# Fitting an antibody Fv to an Hfq-related protein

The binder covers a surface of strands and neighboring loops on an Hfq-related domain-containing protein from Gloeobacterales. This surface includes an asparagine-bearing strand, a glycine-aspartate loop and arginines near the C-terminus.

Target sequence: MSPLDLSLPSTRYLQTLIRDQVPVQLTTLTGENLNGRLRWQDGECLCLACGDGEILLWRSAVATVRPRIA

Starting Fv: VH: QVQLQQPGAELVMPGASVKLSCKASGYTFTSYYMHWVKQRPGEGLEWIGEINTRDGYTNDNQKFKGKATLTVDKSSSTAYMQLSSLTSEDSAVYYCAREMSPKELSYAMDYWGQGTSVTVSS VL: DIQMTQSPSSLSASLGGKVTITCKASQDINKYLAWYQHKPGKGPRLLIHYASRLQPGIPSRFSGSGSGRDYSFSISNLEPVDIATYYCLQSKSNSTFGAGTKLELK

The two are predicted to dock like this:
């Protein structure tokens, strides 16, 4: 398991989304669009809080993470 | 007061295109997604797609790819949907609807326009 | 694609009675489920979101519940103004309406 690398701008950006509990739309490489909020991240994964549940996504399977609005 | 104003009716020729408008007022337009919904006579509601009003990013129902194109004009707080290559299957009422505030932790549509009735004549 | 199966397609009930409408999703939608009332000539009206949260201004005789794939919507103490078509909507992945339930009074 790779450690979380806070020197990366992408990791820092994702961390701000987590800290501020920003609603996001996450698109997977298979084309699925998911609405939720990022709960945590580590070196390999993002955890998306999706309603009353959670979805663990490997970074390699994620195409985009978009703030759902400003 | 949140309002979404749509023209009441459009009469159009087969094969033509039409651009439907949805003028928003009473809130900050660029802070909320906008949705478009179709209803044919005697049928249920059908989701067409959504647009991020800040940057224009869209997610569309695959059924409407090539048929419906969603855009916005931020300066006039107006959302648009263009319907192309019109046929009788496109005769329907078309609604615009605002997505709820992100604070609600929900993605439901809370305010709706009254709809535009599109009739494709022969 | 998430499909929504709404039942029944129509209902007939008496004033003052109670009705229940259901929606079943093709996969877990994690309470991303809303209920709408639609009357001819008007835009739909949001009643309930996140499965059970009542919109401000909606009477408490409207209620919703459910989780996972299975969701229910009920109207108690039916009034003439409740004559309408009711739709569920999932919003976990894009949006999908149920087919609708037409409510009539006896």
């Amino acid at each position: 398991m790779s450690p979380l690398d806070l020197s990366l701008p992408s990791t820092r950006y994702l961390q701000t989304l987590i800290r501020d509990q920003v609603p996001v739309q996450l698109t997977t490489l298979t084309g699925e669009n998911l609405n939720g909020r990022l709960r945590w991240q580590d070196g390999e994964c993002l955890c998306l809080a999706c309603g009353d549940g959670e979805i663990l996504l490997w970074r390699s399977a994620v195409a985009t993470v978009r703030p759902r609005i400003a | 007061q949140v309002q979404l104003q749509q023209p009441g009716a459009e009469l159009v020729m087969p094969g033509a295109s039409v651009k439907l408008s949805c003028k928003a007022s009473g809130y900050t337009f660029t802070s909320y997604y906008m949705h478009w919904v179709k209803q044919r006579p005697g049928e249920g509601l059908e989701w067409i797609g959504e647009i991020n009003t800040r940057d224009g990013y869209t997610n569309d129902n695959q059924k409407f790819k090539g048929k419906a194109t969603l855009t916005v004009d931020k300066s006039s707080s107006t959302a648009y949907m263009q319907l192309s290559s019109l046929t009788s299957e496109d005769s329907a009422v078309y609604y615009c609807a605002r997505e709820m505030s992100p604070k609600e932790l929900s993605y439901a549509m809370d305010y709706w326009g009254q709809g535009t009735s599109v009739t494709v004549s022969s | 694609d998430i499909q929504m199966t709404q039942s029944p397609s129509s209902l007939s009930a008496s004033l003052g009675g109670k009705v229940t409408i259901t929606c079943k999703a093709s996969q877990d939608i994690n309470k991303y489920l809303a209920w709408y009332q639609h009357k001819p000539g008007k835009g739909p009206r949001l009643l309930i979101h996140y499965a059970s949260r009542l919109q401000p201004g909606i009477p408490s005789r409207f209620s919703g519940s459910g989780s996972g794939r299975d969701y229910s919507f009920s109207i108690s103490n039916l009034e003439p103004v409740d004559i309408a078509t009711y739709y569920c909507l999932q919003s976990k992945s894009n949006s999908t309406f149920g087919a609708g339930t037409k409510l009539e009074l006896k």

All structures and binding changes here are computed by a model, not measured. Numbering is sequential along each chain. Binder residues are marked VH or VL, and unmarked residues belong to the target. Each trial is compared with the working design, the best one so far.

## Trial 1

What does histidine in place of VH Tyr57 do?

Predicted stability stays about the same. Both rings lie against Arg66, and histidine adds a hydrogen bond to it without evident benefit. Tyrosine stays.

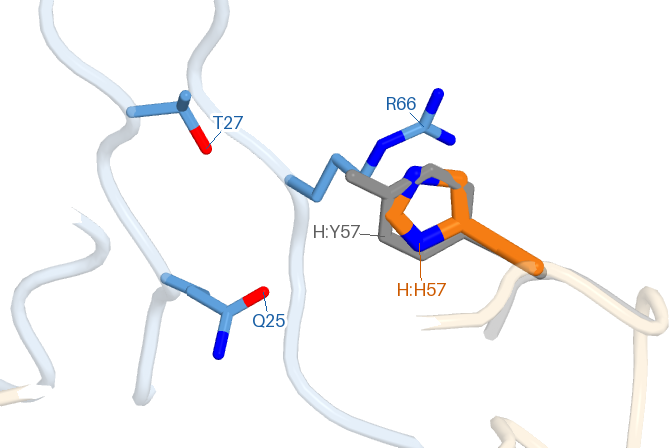
Histidine in place of VH Tyr57 near Gln25 and Arg66, with the old side chain gray, the new one orange and target residues blue. Throughout, dashed lines are the polar contacts of just the one model drawn; the description keeps to bonds found in a majority of the models.

## Trial 2

What follows from histidine in place of VL Lys31 and tryptophan in place of VL Tyr32?

The pair is predicted to destabilize the complex greatly and is dropped. Lysine forms a salt bridge with Asp52, while tyrosine rests on Cys50 and Gly51 and hydrogen-bonds to the Asn35 and Gly51 backbones. The variant cannot be placed reliably, so its contacts are unknown.

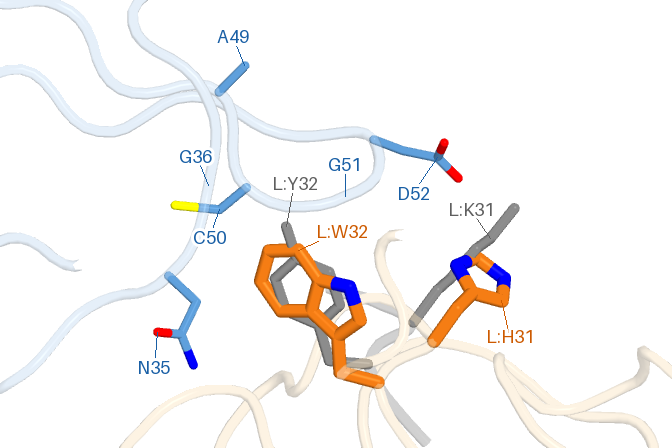
Histidine in place of VL Lys31 and tryptophan in place of VL Tyr32, near Asn35, Gly51 and Asp52.

## Trial 3

How does tryptophan in place of VL Tyr32 fare alone?

It is predicted to destabilize the complex, though less than the pair. Tryptophan touches Asn35, Cys50 and Gly51 without tyrosine's hydrogen bonds, and VL Asn30 and VL Lys92 lose nearby contacts. The larger ring may crowd this patch.

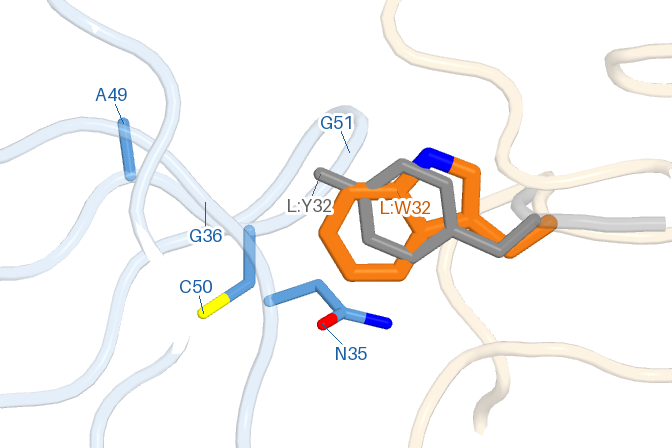
Tryptophan in place of VL Tyr32, near Asn35, Cys50 and Gly51.

## Trial 4

What happens with isoleucine in place of VH Tyr33?

This mutation is predicted to stabilize the complex and joins the working design. Tyrosine packs against Arg68, whereas isoleucine also reaches Ile69. VH Asn52 gains a hydrogen bond to the Arg68 backbone, and the VH Pro102 backbone gains one to Arg37. A compact hydrophobic side chain may let the target's tail settle closer.

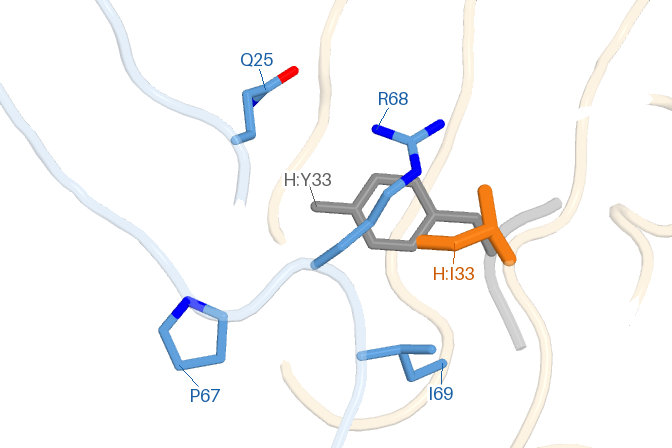
Isoleucine in place of VH Tyr33, near Arg68 and Ile69.

## Trial 5

What is the effect of leucine in place of VL Lys92?

The complex is predicted to be about as stable as before, so lysine remains. Both residues touch Cys50 and pair backbone to backbone with Asn35, a bond that needs no particular side chain.

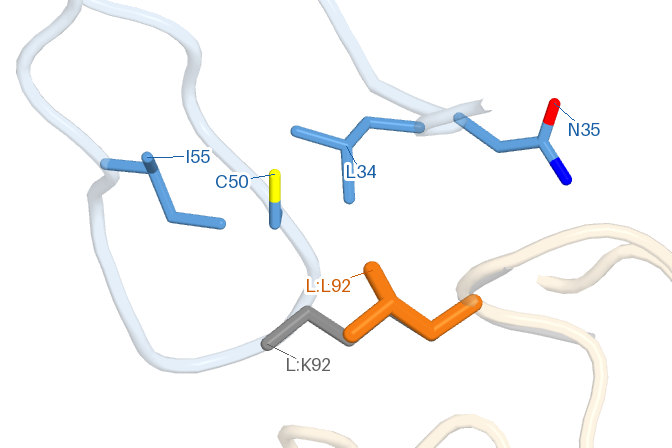
Leucine in place of VL Lys92, near Asn35 and Cys50.

## Trial 6

What about histidine in place of VH Tyr32 with phenylalanine in place of VH Tyr107?

Together they are predicted to stabilize the complex, and both are kept. Histidine, like tyrosine, only grazes Ile69. Phenylalanine preserves the packing against Asn35 and Arg68 but gives up a hydrogen bond to the Gly36 backbone. Elsewhere, VL Asp28 no longer sits close to the like-charged Asp52. That relief may help, but neither mutation can be credited alone.

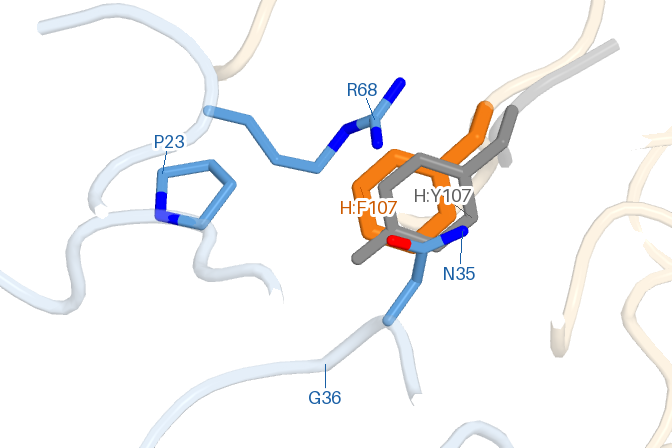
Phenylalanine in place of VH Tyr107, near Asn35, Gly36 and Arg68.

## Trial 7

How does lysine in place of VH Ser31 combine with leucine in place of VL Lys92?

The combination is predicted to destabilize the complex and is set aside. VH position 31 still scarcely reaches Ile69, while leucine keeps the Asn35 bonds and adds contact with Leu34. The VH Pro102 backbone loses its bond to Arg37, a possible cost.

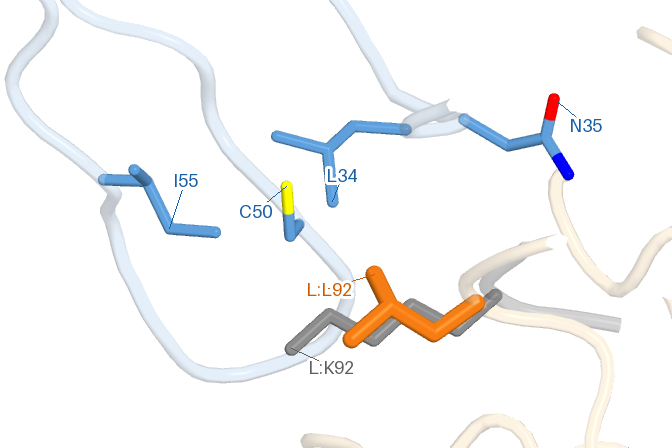
Leucine in place of VL Lys92, near Leu34, Asn35 and Cys50.

## Trial 8

What if leucine in place of VL Lys92 accompanies histidine in place of VH Tyr57?

The prediction is again a destabilized complex. Histidine keeps the Arg66 contact, but leucine's backbone bonding to Asn35 is reduced, and VH Pro102 again loses its Arg37 bond. Mutations that are neutral separately in earlier designs need not be neutral together.

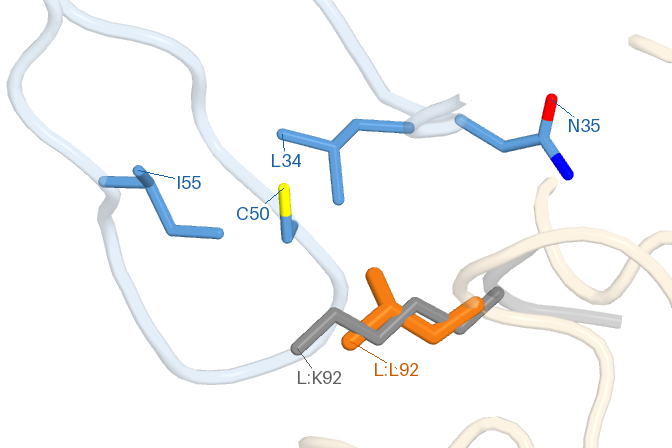
Leucine in place of VL Lys92, near Asn35 and Cys50.

## Trial 9

What comes of serine in place of VH Phe107 and tyrosine in place of VL Lys31?

Severe destabilization is predicted, and no dependable bound arrangement emerges. Serine probably cannot replace the ring lying against Asn35 and Arg68, though replacing the lysine beside Asp52 may also matter.

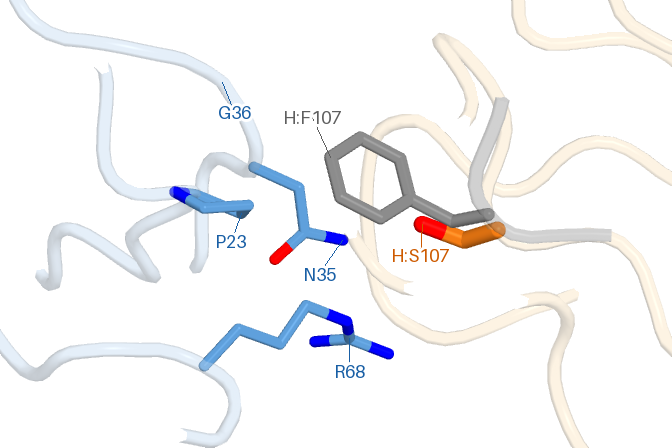
Serine in place of VH Phe107, near Asn35 and Arg68.

## Trial 10

How do threonine in place of VH Pro102 and leucine in place of VL Asn30 fare?

They are predicted to destabilize the complex greatly. Threonine still touches Pro23 and Ile69 but trades the Arg37 hydrogen bond for one to the Ile69 backbone. Leucine loses asparagine's Gly51 contact and backbone bond with Asp52. VL Ser91 and VL Lys92 also lose bonds to Asn35, suggesting a wider shift of VL.

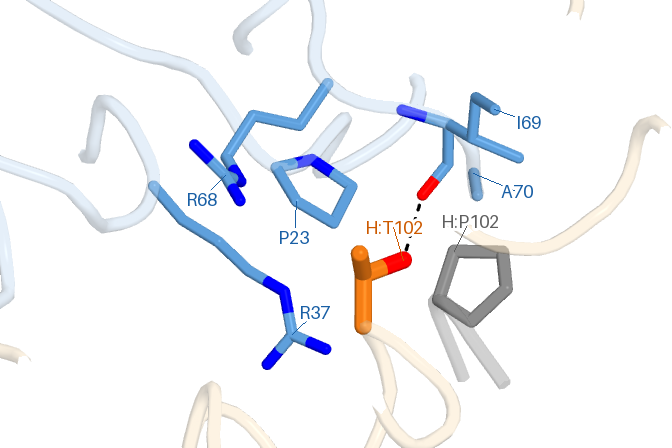
Threonine in place of VH Pro102, near Pro23, Arg37 and Ile69.

## Trial 11

What do threonine in place of VH Ile33 and histidine in place of VL Tyr50 do?

The predicted complex is strongly destabilized. Threonine hardly reaches Arg68 and Ile69, where isoleucine packs. Histidine still touches Gly51 but lacks tyrosine's bonds to the Gly51 and Asp52 backbones. Either replacement may be too short.

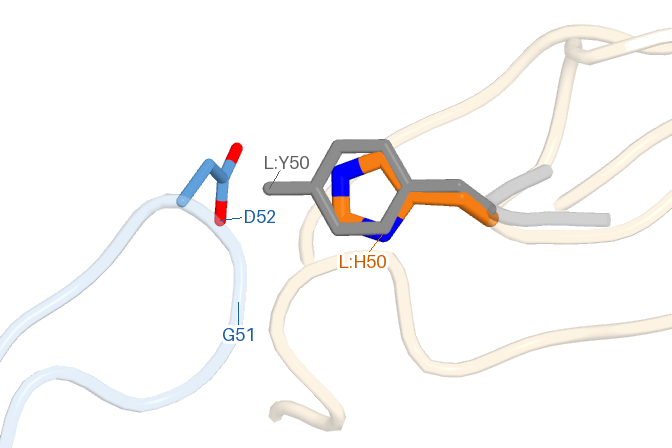
Histidine in place of VL Tyr50, near Gly51 and Asp52.

## Trial 12

What about methionine in place of VH Phe107 and aspartate in place of VL Ser93?

This pair is predicted to destabilize the complex sharply. Methionine retains contact with Asn35 and Arg68, though a flexible chain may fit less well than a flat ring. Aspartate touches Asn33 but loses serine's hydrogen bond to its backbone. The two effects cannot be separated.

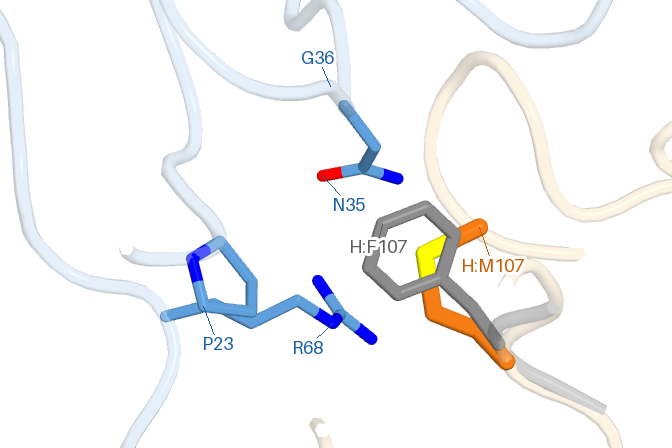
Methionine in place of VH Phe107, near Asn35 and Arg68.

## Trial 13

What follows from aspartate in place of VH Glu50 and histidine in place of VL Ser93?

Destabilization is predicted, so neither is kept. Aspartate preserves the Arg68 salt bridge, and histidine preserves the bond to the Asn33 backbone while packing against Glu32 and Asn33. VL Asp28 again approaches Asp52, but the contacts offer no clear explanation.

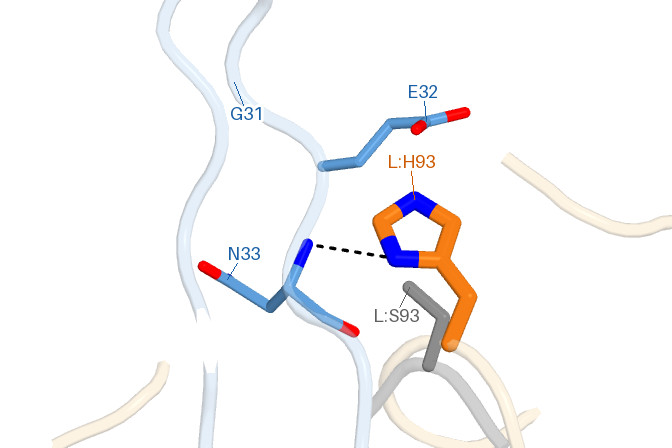
Histidine in place of VL Ser93, near Glu32 and Asn33.

## Trial 14

What happens with phenylalanine in place of VH Arg54?

It is predicted to destabilize the complex greatly, leaving the binder's placement uncertain. Arginine lies against the terminal Ala70 and hydrogen-bonds to its backbone. Phenylalanine's ring offers neither a donor nor a positive charge, which may explain the loss.

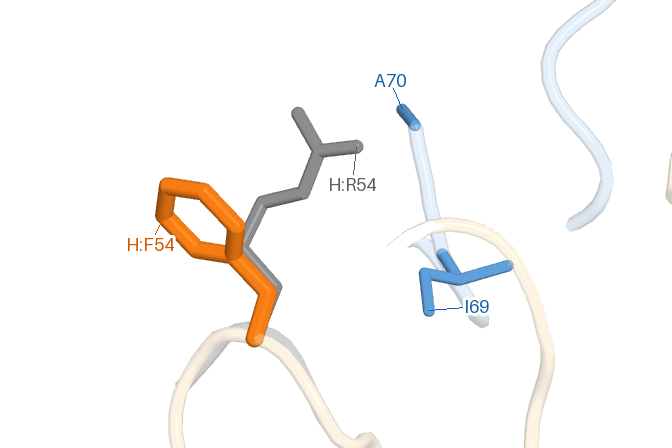
Phenylalanine in place of VH Arg54, overlaid on the working design's pose near Ile69 and Ala70.

## Trial 15

What does lysine in place of VH Ser31 do alone?

Predicted stability is essentially unchanged, and serine stays. Either residue only brushes Ile69. The loss in trial 7 therefore seems to involve VL Leu92, alone or in combination.

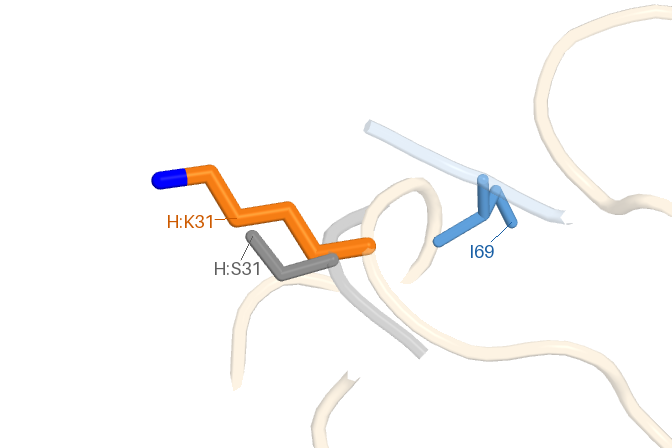
Lysine in place of VH Ser31, near Ile69.

## Trial 16

How does arginine in place of VH Tyr57 combine with tyrosine in place of VH Asn59?

The two are predicted to destabilize the complex. The new tyrosine packs against Gln25 and Asn33, which asparagine hardly touches, but arginine brings a positive charge beside Arg66. Repulsion may outweigh the added packing.

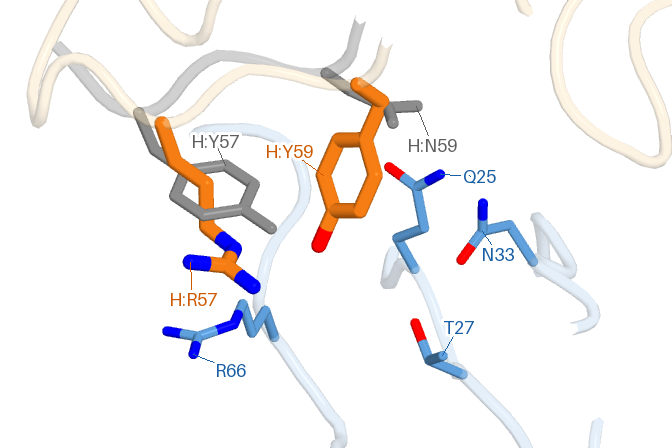
Arginine in place of VH Tyr57 and tyrosine in place of VH Asn59, near Gln25, Asn33 and Arg66.

## Trial 17

What comes of arginine in place of VH Pro102 and asparagine in place of VL Tyr32?

The pair is predicted to stabilize the complex and enters the working design. Arginine keeps the Pro23 contact and backbone bond to Arg37 but leaves Ile69, while asparagine largely withdraws from Cys50 and Gly51. VH Asn59 gains a hydrogen bond to Asn33, and VH Phe107 reaches Gly36. Since both mutated sites lose contacts, the benefit may be indirect, and neither mutation is tested alone.

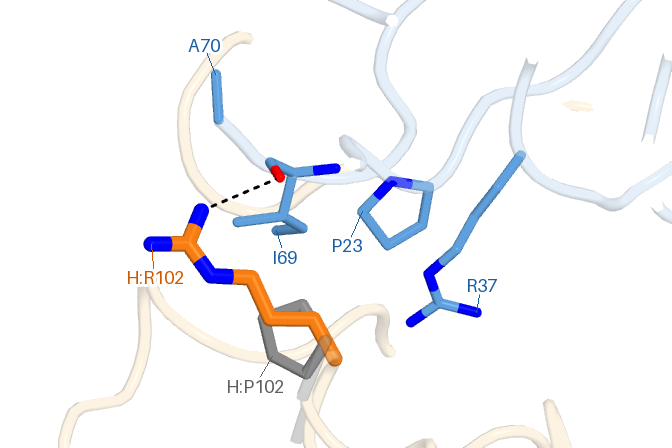
Arginine in place of VH Pro102, near Pro23, Arg37 and Ile69.

## What the predictions favor

The best design carries VH His32, VH Ile33, VH Arg102, VH Phe107 and VL Asn32, and is predicted to form a far more stable complex than the starting Fv.

Final Fv: VH: QVQLQQPGAELVMPGASVKLSCKASGYTFTSHIMHWVKQRPGEGLEWIGEINTRDGYTNDNQKFKGKATLTVDKSSSTAYMQLSSLTSEDSAVYYCAREMSRKELSFAMDYWGQGTSVTVSS VL: DIQMTQSPSSLSASLGGKVTITCKASQDINKNLAWYQHKPGKGPRLLIHYASRLQPGIPSRFSGSGSGRDYSFSISNLEPVDIATYYCLQSKSNSTFGAGTKLELK

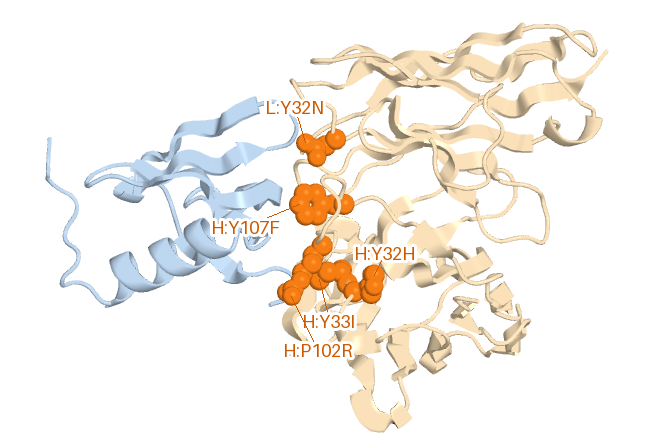
The whole final complex, with the target pale blue, the binder pale orange and mutated side chains as orange spheres.

Around Arg68, the predictions favor a branched hydrophobic residue at VH 33 and an aromatic ring at VH 107, alongside salt bridges from VH Glu50 and VH Glu99. They favor keeping VH Arg54 for the Ala70 backbone, with VH Asp55 and a ring at VH 57 facing Arg66.

Elsewhere, the modelled interface relies largely on backbone hydrogen bonds. VH 102 meets Arg37, VL 91 to 93 follow Asn33 and Asn35, and VL Asn30 and VL Tyr50 hold the Asp52 backbone.

The predictions argue against tryptophan at VL 32 and phenylalanine at VH 54. Less certainly, because the evidence comes from paired mutations, they disfavor small polar residues at VH 33 or VH 107, positive charge beside Arg66, and mutations that break VL's hydrogen bonds to the Asn33 and Asp52 backbones.